Biochemist: The target is a bacterial DUF721 domain-containing protein, with this sequence: MDSLSTLLGNKNFDEPPEMASIKKYVRDEFKVEVGVQVRDKDIVISVPNSALASTLRLRGPEIKRRCQLDKRLTFRIG

The starting design is this minibinder: MDEEEKIFFKAYKKVLKLTGSKEDAIDIMTKVMKDIYLNQSPKSAKEFKKLVTEKADKYYKEWLKEKKNS

Structural biologist: Every structure and every effect on binding here is a computed prediction, not a measurement.

Biochemist: If we introduce p.Tyr12Ala into the binder, should we expect an improvement?

Structural biologist: No, expect a decline. The swap strips an aromatic ring from the binder's first helix. Neither version has a reliable placement on the target, so contacts can't explain the result. We keep the starting design.

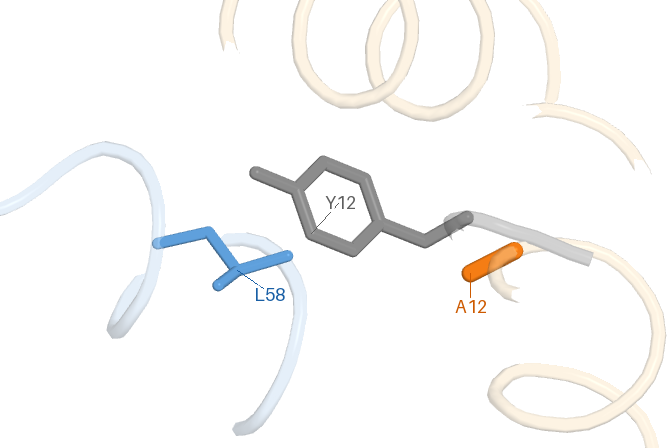
The binder's p.Tyr12Ala near target Leu58, with the old side chain gray, the new one orange and target residues blue. Each close-up shows one of several predicted models, with close polar atoms joined by dashes; only those that persist from model to model count as bonds in the text.

Biochemist: Should the p.Met33Gln variant be predicted to bind worse than the starting design?

Structural biologist: Yes, worse. A polar amide replaces a hydrophobic side chain in the second helix. The binding position stays uncertain, so I can't point to a lost contact. Met33 stays.

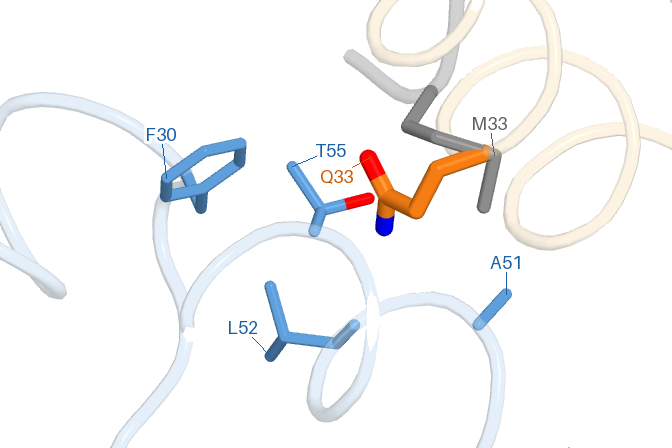
The p.Met33Gln swap with target Phe30, Ala51, Leu52 and Thr55.

Biochemist: Suppose I say p.Tyr12Leu + p.Leu38Ser would impair recognition of the target. True?

Structural biologist: Not true; predicted recognition improves, and the binder now has a credible position. Its Leu12 grazes target Leu58, while Ser38, in the second helix, rests against target Lys31. Smaller side chains may let the helices settle, but I can't credit either swap alone. Both enter the best design so far.

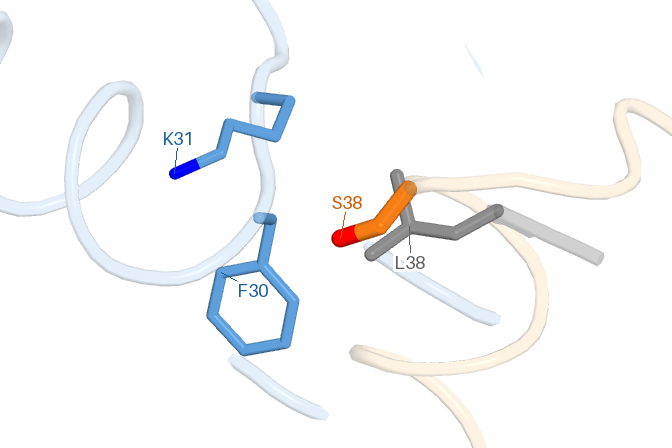
The p.Leu38Ser swap with target Phe30 and Lys31.

Biochemist: True or false: p.Phe8Met + p.Tyr37Met is predicted to bind less tightly than the best design so far.

Structural biologist: True, much less tightly. Before the swaps, Phe8 in the first helix lies against target Ala51, Ser54, Thr55 and Leu58, and Tyr37 in the second hydrogen-bonds to target Asn49. Afterwards, there is no dependable docking. Flexible methionines may be poor substitutes for rigid rings, though either swap could be responsible. We take neither.

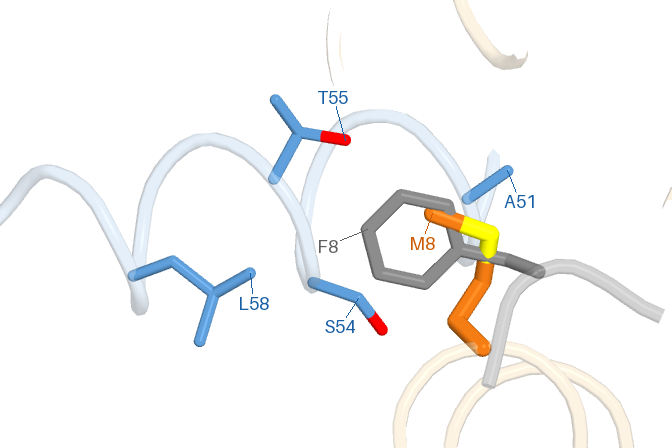
The p.Phe8Met swap with target Ala51, Ser54, Thr55 and Leu58.

Biochemist: Does p.Lys31Asp make a better or a worse binder?

Structural biologist: A better one, by prediction, so we carry it forward. Neither residue at this second-helix position keeps steady contact with the target, leaving the gain unexplained. A negative charge might suit a target surface bearing arginines and lysine, but that is conjecture.

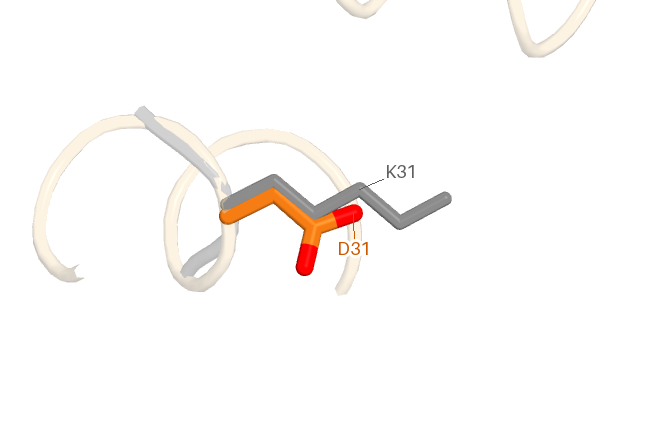
The p.Lys31Asp swap, with no target residue close enough to be drawn.

Biochemist: With p.Thr30Ser, should we expect the binder to improve?

Structural biologist: No, expect a steep decline. Thr30, in the second helix, touches target Phe30 and Arg59 and hydrogen-bonds to the arginine. Serine keeps the Arg59 contacts but loses Phe30, and the binder's Asp27 loses its salt bridge to Arg59. Threonine's methyl group probably helps seat this stretch, so it stays.

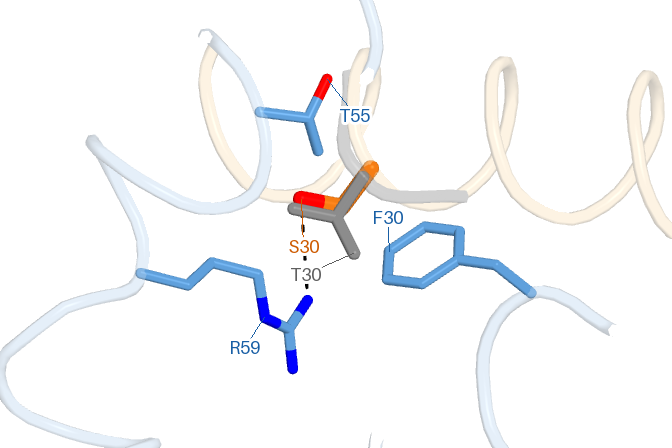
The p.Thr30Ser swap with target Phe30, Thr55 and Arg59.

Biochemist: Should p.Leu12Phe + p.Asp27Val be predicted to bind worse than the best design so far?

Structural biologist: Yes, far worse. Phe12 makes fuller contact with target Leu58 than leucine does, but Val27, in the second helix, cannot replace aspartate's salt bridge to target Arg59. The binder's Met33 also leaves target Leu52. I suspect the lost charge pair, although the swaps aren't tested separately. Both are dropped.

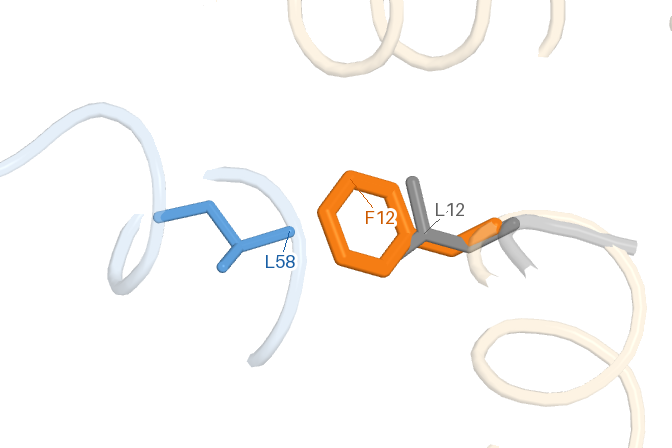
The p.Leu12Phe swap with target Leu58.

Biochemist: My next claim is that p.Glu4Gln + p.Ser38Ile would impair recognition. True?

Structural biologist: True, predicted recognition suffers. Gln4, in the first helix, keeps glutamate's hydrogen bond to target Asn49. Ile38 presses on target Lys31, which serine only brushes in this model, but the binder's Met33 loses target Leu52. Either the missing charge or the added bulk could be at fault, and we keep neither swap.

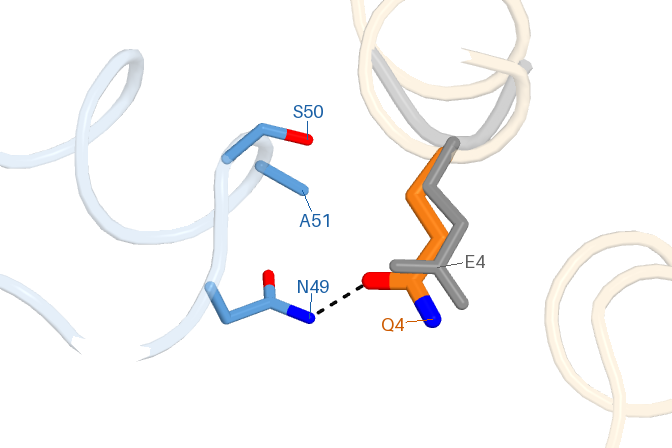
The p.Glu4Gln swap with target Asn49, Ser50 and Ala51.

Biochemist: True or false: p.Met33Val should bind less tightly than the best design so far.

Structural biologist: True, the predicted binding is weaker. Met33 reaches target Ala51, Leu52 and Thr55; the shorter valine only skims Ala51 and Thr55. The binder's Glu5 gains a salt bridge to target Arg57, and its Thr30 meets Thr55, but its Glu4, Glu5 and Phe8 lose target Asn49, Ser50 and Ala51, respectively. Since glutamine also fares worse, the site seems to want both length and hydrophobicity. Met33 remains.

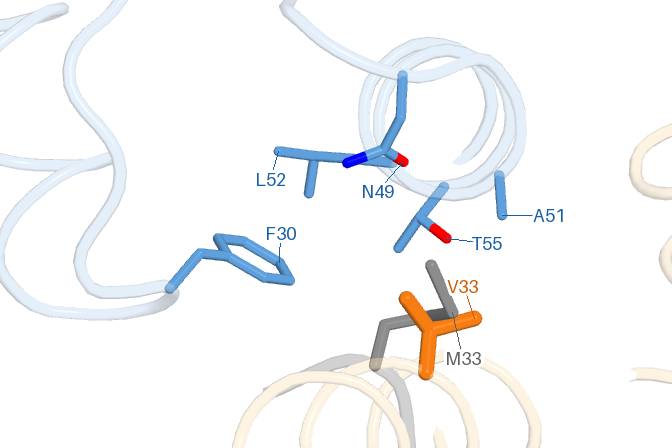
The p.Met33Val swap with target Ala51, Leu52, Thr55 and their neighbours.

Biochemist: Is the binder better or worse with p.Asp2Ala?

Structural biologist: Worse, as modelled. Asp2, in the loop before the first helix, hydrogen-bonds to target Ser50. Alanine's side chain cannot, and the binder's Glu4 also loses its bond to target Asn49. Aspartate appears to tether this end, so we retain it.

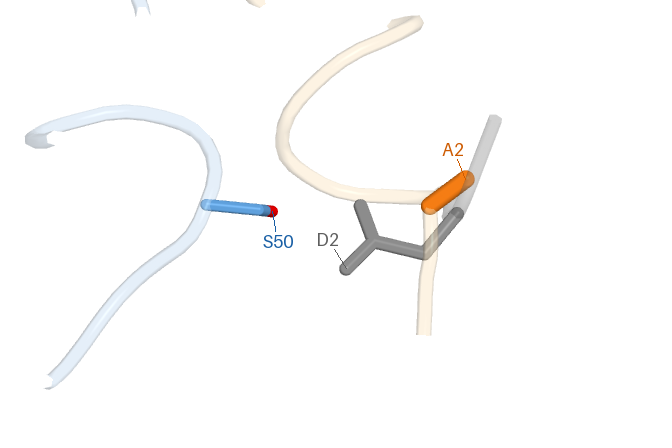
The p.Asp2Ala swap with target Ser50.

Biochemist: If we introduce p.Glu4Asp, should we expect an improvement?

Structural biologist: No, expect no meaningful change. Aspartate is one carbon shorter but keeps the charge and the hydrogen bond to target Asn49, so either length seems to serve. We stay with Glu4.

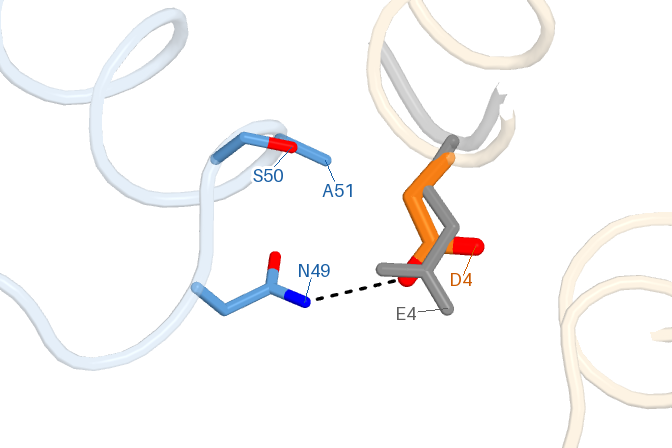
The p.Glu4Asp swap with target Asn49, Ser50 and Ala51.

Biochemist: Should p.Tyr37Thr be predicted to bind worse than the best design so far?

Structural biologist: No, it should bind far better, by prediction. Tyrosine hydrogen-bonds to target Asn49; threonine instead bonds to the backbone of target Phe30 and nestles against Val32. The binder's Thr30 gains target Thr55, though its Glu5 leaves target Ser50. A short side chain with a hydroxyl plausibly lets the second helix sit more snugly. This becomes the best design so far.

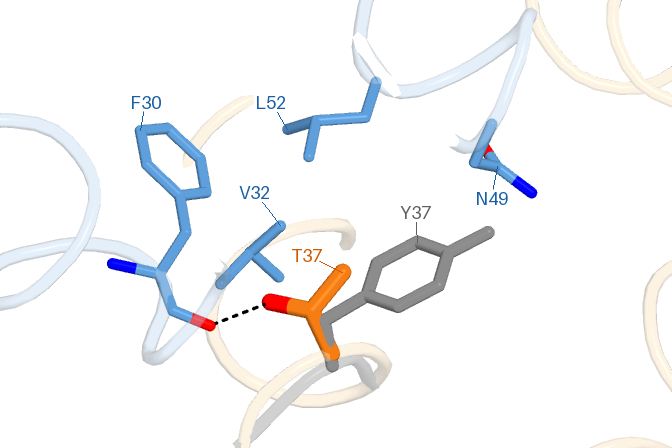
The p.Tyr37Thr swap with target Phe30, Val32, Asn49 and Leu52.

Biochemist: Say that p.Thr37Ile would impair recognition. Is that true?

Structural biologist: True, and the predicted loss is large. Isoleucine touches target Phe30, Val32 and Leu52, but has no hydroxyl for the backbone bond. The binder's Met33 also loses target Leu52, and its Ser38 loses target Lys31. Extra hydrophobic contact apparently can't replace that bond, and may crowd the neighbours. Thr37 stays.

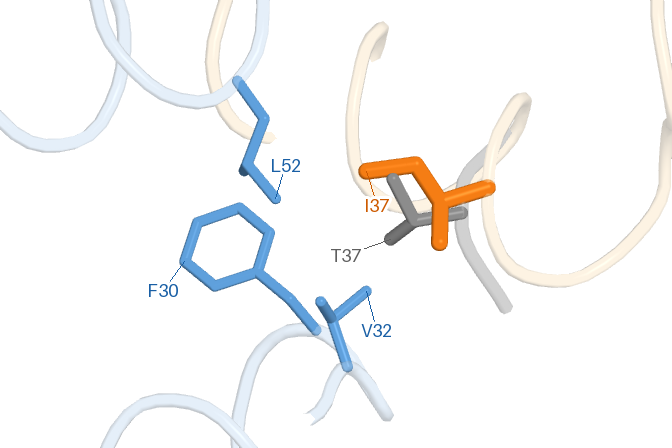
The p.Thr37Ile swap with target Phe30, Val32 and Leu52.

Biochemist: True or false: p.Ile26Leu is predicted to bind less tightly than the best design so far.

Structural biologist: False; predicted binding is roughly equal. Both residues meet target Leu58 from the second helix. Leucine adds target Arg59, and the binder's Phe9 picks up Leu58, without evident benefit. Either hydrophobic shape seems acceptable, and we keep Ile26.

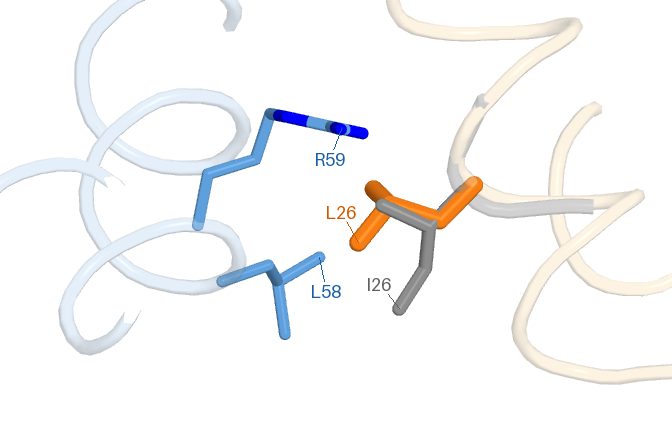
The p.Ile26Leu swap with target Leu58 and Arg59.

Biochemist: Would p.Thr30Ile give a better or a worse binder?

Structural biologist: A much worse one, in the prediction. Isoleucine still touches target Thr55 and Arg59, but loses Phe30 and the hydrogen bond to Arg59. The binder's Glu4 also lets go of target Asn49. Taken with the serine result, this suggests the site needs both threonine's hydroxyl and its compact branch. We keep Thr30.

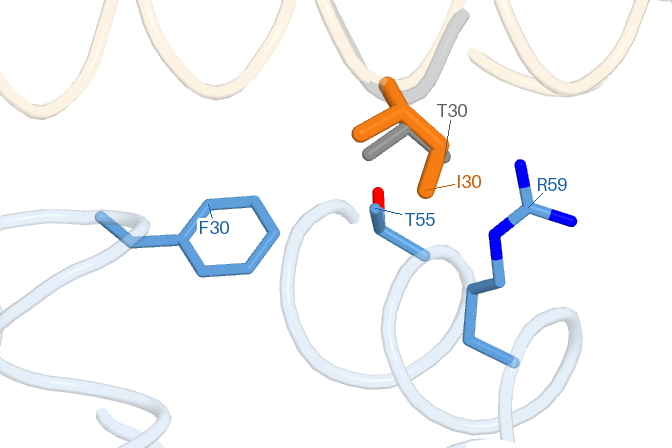
The p.Thr30Ile swap with target Phe30, Thr55 and Arg59.

Biochemist: Should we expect p.Ser38Thr to improve the binder?

Structural biologist: No, expect much the same. Both small polar residues lie against target Lys31, and the added methyl seems neither to help nor to hinder. Ser38 remains.

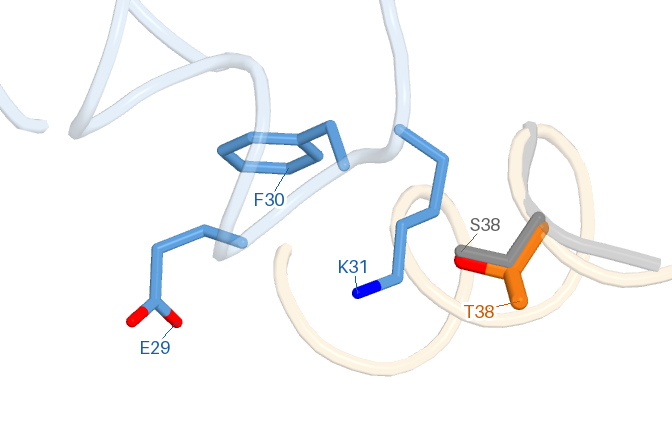
The p.Ser38Thr swap with target Glu29, Phe30 and Lys31.

Biochemist: Is p.Phe8Ile expected to bind worse than the best design so far?

Structural biologist: Yes, far worse, as modelled. Phenylalanine spans target Ala51, Ser54, Thr55 and Leu58, whereas with isoleucine the binder has no reliable placement. The broad, flat ring probably covers this helical surface in a way a branched chain cannot. That also fits the earlier variant containing Met8. We keep Phe8.

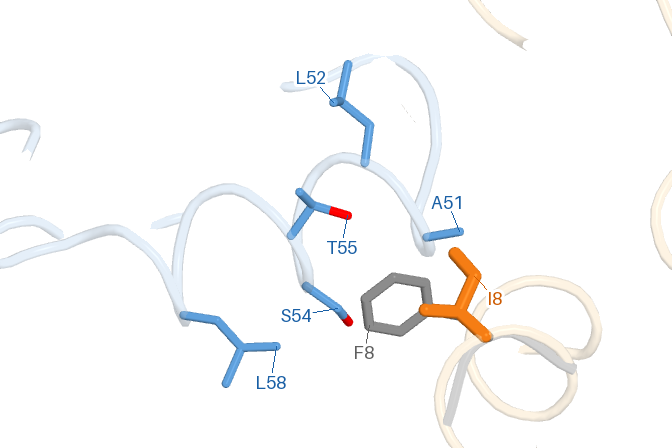
The p.Phe8Ile variant laid onto the earlier design's pose, with target Ala51, Leu52, Ser54, Thr55 and Leu58.

Biochemist: I propose that p.Lys34Asp would impair recognition. True?

Structural biologist: True, predicted recognition falls sharply. Lys34, in the second helix, lies along target Glu29 and Phe30 and forms a salt bridge with the glutamate. With aspartate, the binding position becomes uncertain. The swap likely trades attraction for repulsion while shortening the side chain, so Lys34 stays.

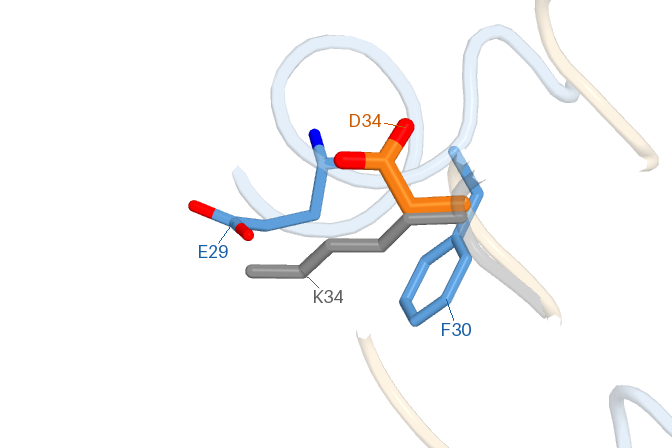
The p.Lys34Asp swap with target Glu29 and Phe30.

Biochemist: Which design comes out best overall?

Structural biologist: The one carrying p.Tyr12Leu + p.Lys31Asp + p.Tyr37Thr + p.Leu38Ser. It is predicted to bind far better than the starting design, with a confidently modelled interface.

Its sequence is: MDEEEKIFFKALKKVLKLTGSKEDAIDIMTDVMKDITSNQSPKSAKEFKKLVTEKADKYYKEWLKEKKNS

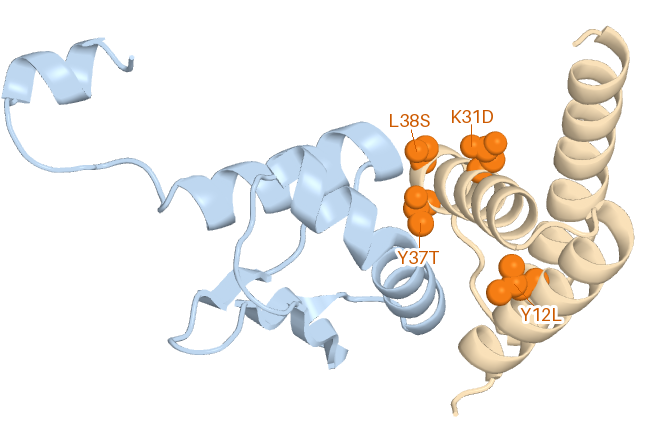
The final complex, with the target pale blue, the binder pale orange and side chains that differ from the start as orange spheres.

Biochemist: What does this target want from a binder?

Structural biologist: The predictions favor hydrophobic cover for the target helix running from Ser50 to Arg59: a broad ring at binder position 8, a long methionine at 33, and isoleucine or leucine at 26. The binder's Phe9 and Phe48 add contacts, though neither is tested.

They also favor threonine at binder positions 30 and 37, combining close packing with hydrogen bonds to target Arg59 and the Phe30 backbone, respectively. Around these, binder Lys34 pairs with target Glu29, Asp27 with Arg59, and Glu5 with Arg57, although only Lys34 is changed on its own. Binder Asp2 and either acidic residue at 4 hold target Ser50 and Asn49. Serine or threonine suits binder position 38, and aspartate is preferred to lysine at 31 for reasons the contacts don't reveal.

The predictions argue against losing the binder's ring at 8, shortening Met33 or making it polar, removing the Asp2 tether, reversing the charge at 34, or trading either threonine for isoleucine, even where that adds hydrophobic contacts.